# Mutating a nanobody against a bacterial DUF1573 protein

The target was a bacterial DUF1573 domain-containing protein.

Target sequence: MKKILAITALSLIFLGLECKPPDEGNFSVVPVGDTVYTVDSIGMSHNFEFTLKNNTAADLPLIVDCPTSMQTLPEGWYISYCDTLNCYPLPCSTMVLKASDSILGSHLTVGTMTAGTEGKIVLTVASGEEVDSQAFILKIAE

Starting nanobody (both chains numbered sequentially): QVQLQESGGGLVQAGGSLRLSCAASGNTLRYSPMGWYRQAPGKEREFVAAILWDGKTYYADSVKGRFTISRDNAKNTVYLQMNSLKPEDTAVYYCASFSFNYWGQGTQVTVSS

A model of the two together, with the target as the first chain:
């Protein structure tokens, strides 16, 4: 599992922690299943699943986003954030990750509504100053 | 469990118009990407139109400028306004919720020449 820390967080690790590896942080974004997927044709979509895990004994308010500046998507492809029951706006600031618990069944739905070959999606999850990230790649066959 | 029910299909002459509705029961679909697909006899199902929760819309090239997708979140309903209909638009039209892979039973649209 590779965490993509914000440049400032990663810089602080190197500057302040000397040769220590990055720690797990207060929460984790853990992909479930594929992080790279290929759909057969235009108009198909795919769900990239992930778990949000609280590594602390305190409730963590979360901001979940796919910032436009971090995405590389063909025009007309879309991203939606959902769990097993609901979809949420992006950014989503209403999520609370309960102490020592996990939110299961979260996913990004990525749709390929126009021609293209590949889209790169970056999910960011923040709580206070801490940010964790997960990248996904969706391809169209051919 | 969510059920999607399409209505508004029928027989229409070329150049005419129809408005399809897709009502959801059960869970809310407010933020789910919703769309329409169609399948003509002997053909694969093809994308027609999609609408995101923020109102952004997407269309297949074959229907751009003729079809308009819209949604009414208060009624849990998605619409497809189909204008300037052509015989090649003849198909069963399916409503779908992309994030949850829910599909309706379909409504027949037949465009006579």

All structures and binding changes here were predicted by a computational model, not measured.

1. The first trial paired Y31→K in CDR1 with L52→F in CDR2. Y31 had rested against target C87, Y88 and P89, and L52 against target Y78. The variant was predicted to lose much of its affinity. No reliable pose emerged, leaving the cause unclear, and the starting design remained the current lead.

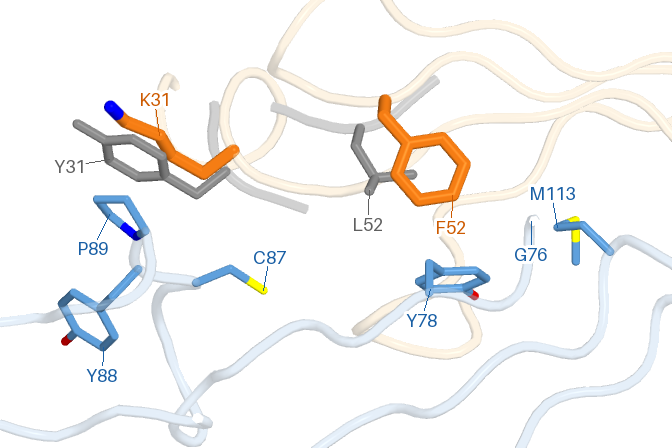
Y31→K and L52→F near target Y78, C87, Y88 and P89, with old side chains gray, new ones orange and target residues blue. These views use one predicted model apiece and draw its polar contacts as dashes; only those that persist from model to model count as bonds in the text.

2. L52→I changed the same neighbor of target Y78 by itself. The model flagged a large affinity gain, making this the current lead. Isoleucine still touched Y78, while binder W53 gained a hydrogen bond to the target's I79 backbone and contact with its L90. The branched side chain may have seated CDR2 better.

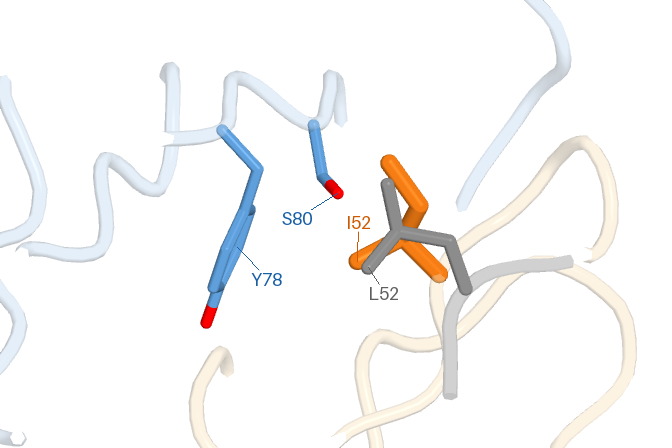
L52→I beside target Y78 and S80.

3. S99→T altered a CDR3 serine that touched target C82 and hydrogen-bonded to target N47, H107 and T109. In silico, affinity declined, and serine stayed. Threonine kept all three bonding partners and added contact with target C87, so the contacts did not explain the loss.

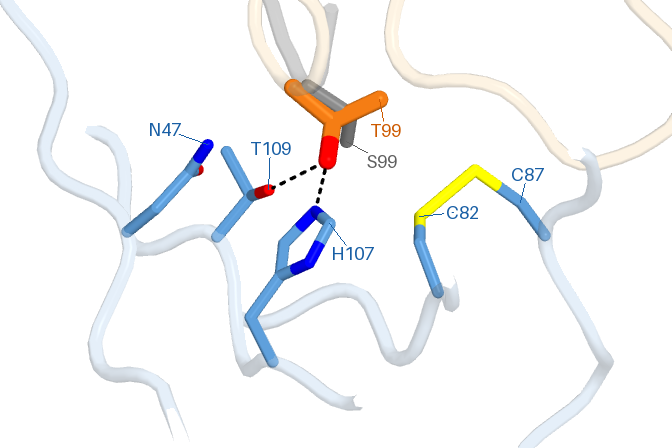
S99→T among target N47, C82, C87, H107 and T109.

4. S32→N replaced a CDR1 residue lying against target C87. The modelled complex appeared more stable and became the current lead. Asparagine kept that contact, and binder N27 gained a hydrogen bond to target N86, suggesting an indirect benefit through the shape of CDR1.

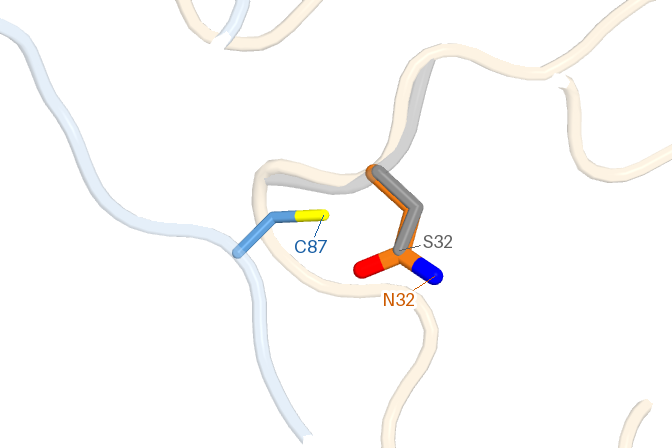
S32→N next to target C87.

5. P33→I in CDR1 came with Y58→L in CDR2. P33 had touched target Y78, S80 and T109, while Y58 covered target G76, Y78 and M113. Predicted binding suffered badly, and neither was kept. I33 lost T109, L58 lost G76, and binder S99 lost its bond to T109. Losing either proline's rigidity or tyrosine's broad ring could have been responsible.

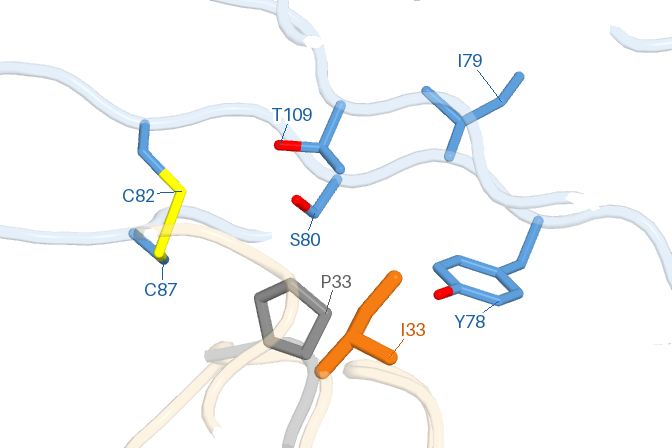
P33→I with target Y78, S80 and T109 among its neighbors.

6. Y58→K changed only the tyrosine spanning target G76, Y78 and M113. The variant was expected to lose a great deal of affinity and was dropped. Lysine reached G76 and M113 but missed Y78, and the bond from binder N27 to target N86 disappeared. A flexible, charged chain probably covered this largely nonpolar patch poorly.

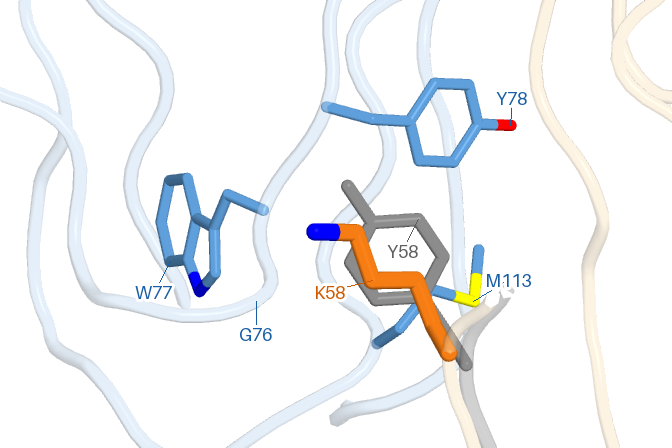
Y58→K near target G76, W77, Y78 and M113.

7. Y58→F was combined with F98→L in CDR3. Y58 had covered target G76, Y78 and M113, whereas F98 only grazed target S45, N47, Y78 and T109. The prediction pointed to an affinity gain, and both entered the current lead. F58 kept all three contacts, L98 settled against Y78, and binder S99 gained a hydrogen bond to target H107. The tyrosine hydroxyl seemed dispensable and leucine may have fitted better, but neither mutation could be credited alone.

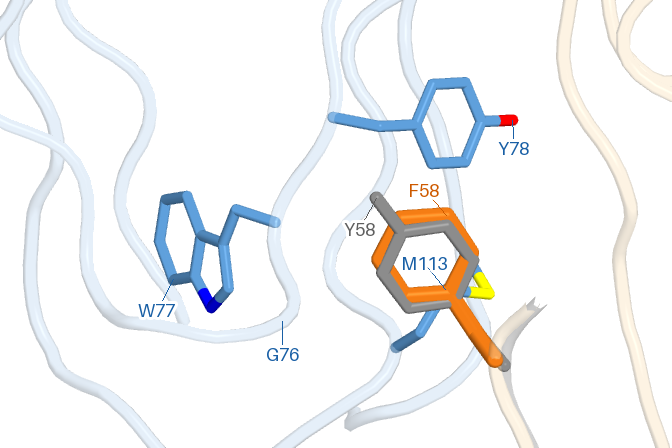
Y58→F near target G76, W77, Y78 and M113.

8. N27→Y in CDR1 accompanied F58→N. N27 had hydrogen-bonded to target N86 and the L85 backbone, and F58 had lain across target G76, Y78 and M113. Computed affinity fell below that of the current lead, which stood. Y27 found no stable partner, while N58 bonded to the G76 backbone but lost Y78. Either loss might have mattered.

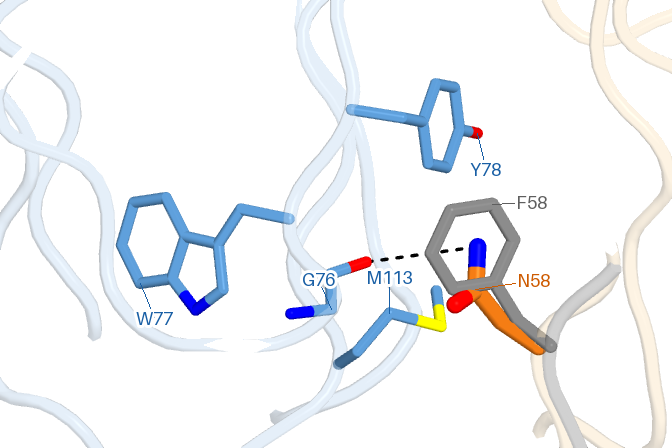
F58→N near target G76, W77, Y78 and M113.

9. W53→Q in CDR2 was tried with S99→K. W53 had bonded to the target's I79 backbone and touched its S80, P89 and L90, while S99 bonded to target N47, H107 and T109. The predicted complex looked far less stable, and the pair was discarded. Q53 kept the I79 bond and added one to S80, but lost P89 and L90. K99 traded its H107 and T109 bonds for the backbone of target D83 and T84. The new bonds apparently could not make up for the losses.

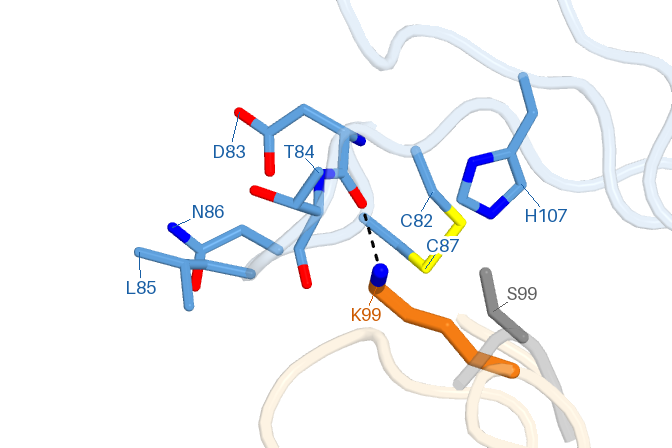
S99→K beside the target's C82–C87 stretch and H107.

10. S99→K alone replaced the serine bonded to target N47, H107 and T109. Modelled binding suffered, and the mutation was set aside. Lysine reached the target's D83 backbone but gave up the H107 and T109 bonds, and binder N27 and F100 lost contacts too, perhaps through crowding. The milder decline than in trial 9 suggested that W53→Q had carried its own cost.

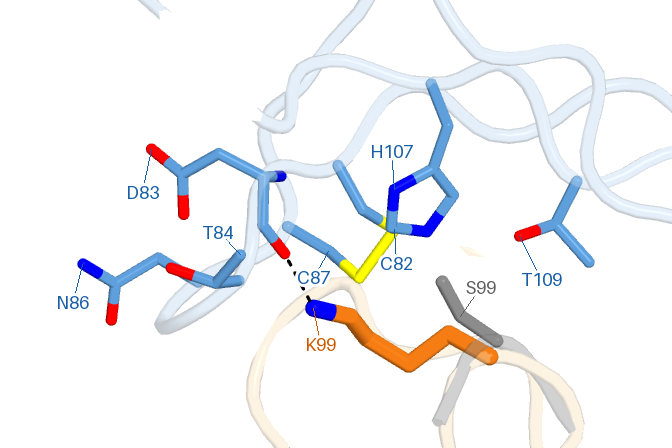
S99→K with target C82, D83, H107 and T109 among its neighbors.

11. N27→S was paired with the reversion L98→F. N27 had bonded to target L85 and N86, and L98 had leaned on target Y78. A steep drop in affinity was predicted, so the current lead stayed. S27 held only the L85 backbone, F98 again merely brushed the target, and binder S99 lost its bond to target H107. Serine may have been too short, phenylalanine too bulky, or both.

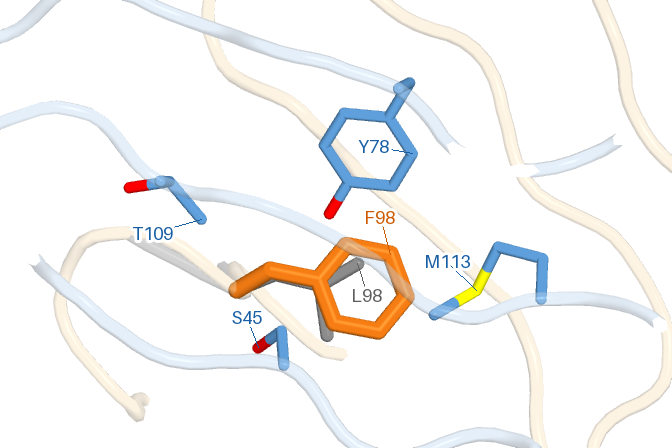
L98→F near target S45, Y78, T109 and M113.

12. F100→H changed the CDR3 ring lying along the target loop from D83 to C87. The model indicated little change in affinity, and phenylalanine was retained. Histidine touched less of the loop but hydrogen-bonded to the backbone of D83 and T84, plausibly an even trade.

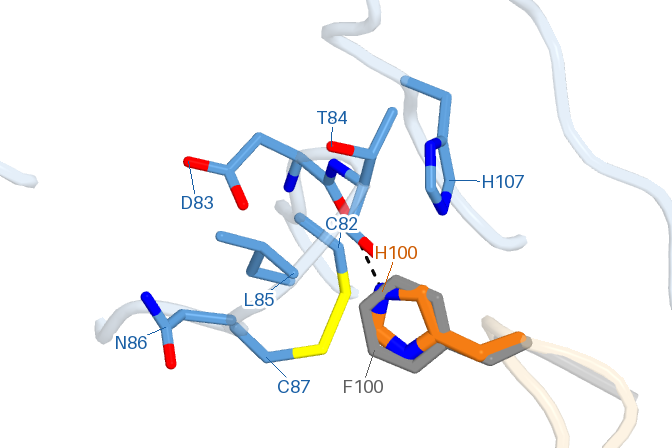
F100→H beside the target's C82–C87 stretch and H107.

13. S99→H returned to the serine bonded to target N47, H107 and T109. In silico, affinity fell sharply, and histidine was not adopted. It kept the N47 and T109 bonds and added one to the target's D83 backbone, but lost the H107 bond. Binder N27 and F100 both let go of target N86, hinting that the ring disturbed neighboring contacts.

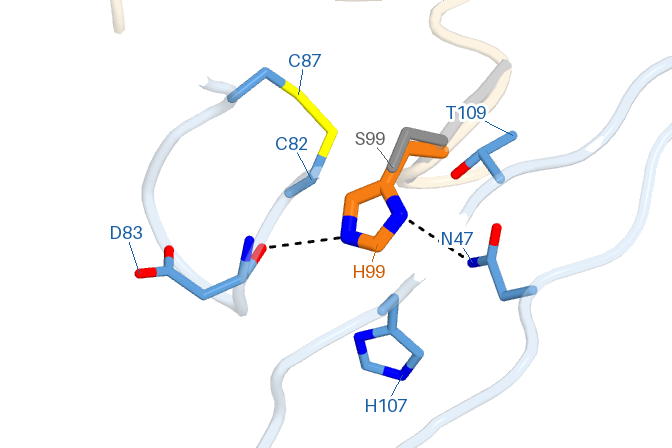
S99→H among target N47, C82, D83, C87, H107 and T109.

14. S99→R put arginine in place of that same link to target N47, H107 and T109. The computed complex appeared less stable, so serine remained. Arginine bonded to the backbone of target D83, L85 and N86, but the H107 and T109 bonds vanished, as did some contacts of binder N27 and F100. Every replacement tried here was larger than serine, suggesting limited room.

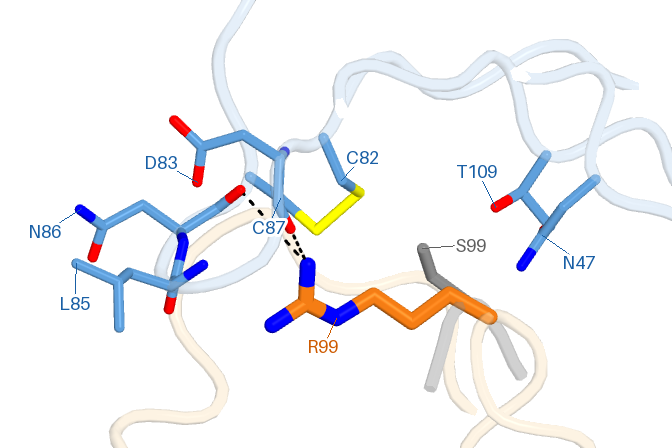
R99 replacing serine near target N47, D83, L85, N86 and T109.

15. F100→Y added a hydroxyl to the ring along target D83 to C87. Predicted binding was essentially unaffected, and the current lead stood. Tyrosine bonded to the backbone of D83 and N86 and reached target H107, but lost L85. This position seemed tolerant of different aromatic rings.

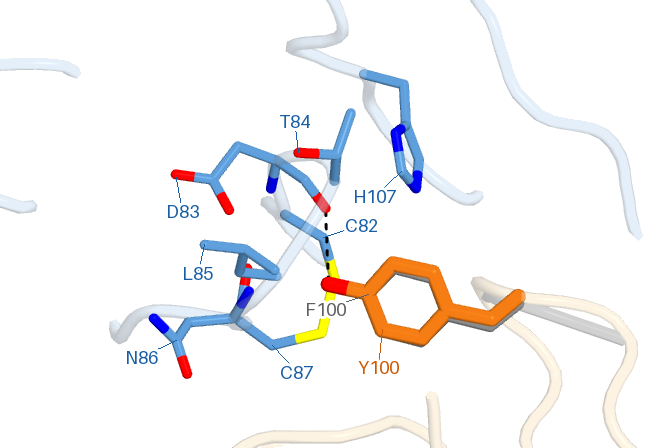
F100→Y beside the target's C82–C87 stretch and H107.

The best design came from trial 7 and carried S32→N, L52→I, Y58→F and F98→L. Its interface was modelled with confidence, and its predicted binding was far better than at the start.

Final nanobody: QVQLQESGGGLVQAGGSLRLSCAASGNTLRYNPMGWYRQAPGKEREFVAAIIWDGKTFYADSVKGRFTISRDNAKNTVYLQMNSLKPEDTAVYYCASLSFNYWGQGTQVTVSS

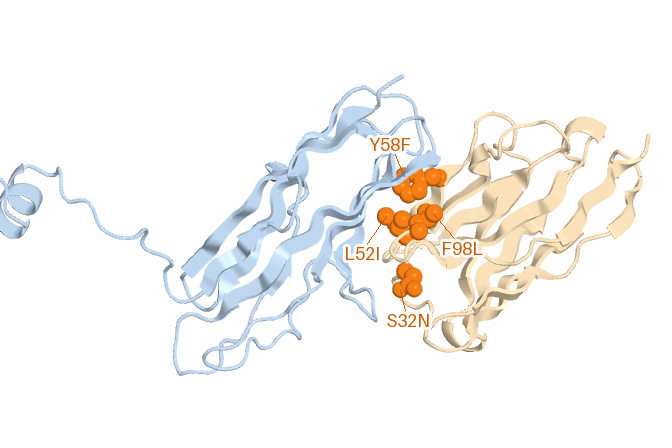
The final complex, with the target pale blue, the binder pale orange and side chains that differ from the start as orange spheres.

The predictions favored nonpolar cover around target Y78, supplied by binder P33, I52, F58 and L98, with an aromatic ring at 58 also spanning target G76 and M113. Beside this, binder W53 offered a large ring to target P89 and L90. Framework Y37 and F47 met target G43 but were never varied.

Along the target's D83–P89 loop, the model preferred asparagine at binder position 32 and accepted phenylalanine, histidine or tyrosine at 100. Binder N27 and Y31 also gripped this loop, though they were changed only in paired mutations. At binder position 99, it favored a small serine bonding to target N47, H107 and T109. The clearest things to avoid, by these predictions, were a larger side chain at 99, even one offering extra hydrogen bonds, and lysine in place of the ring at 58.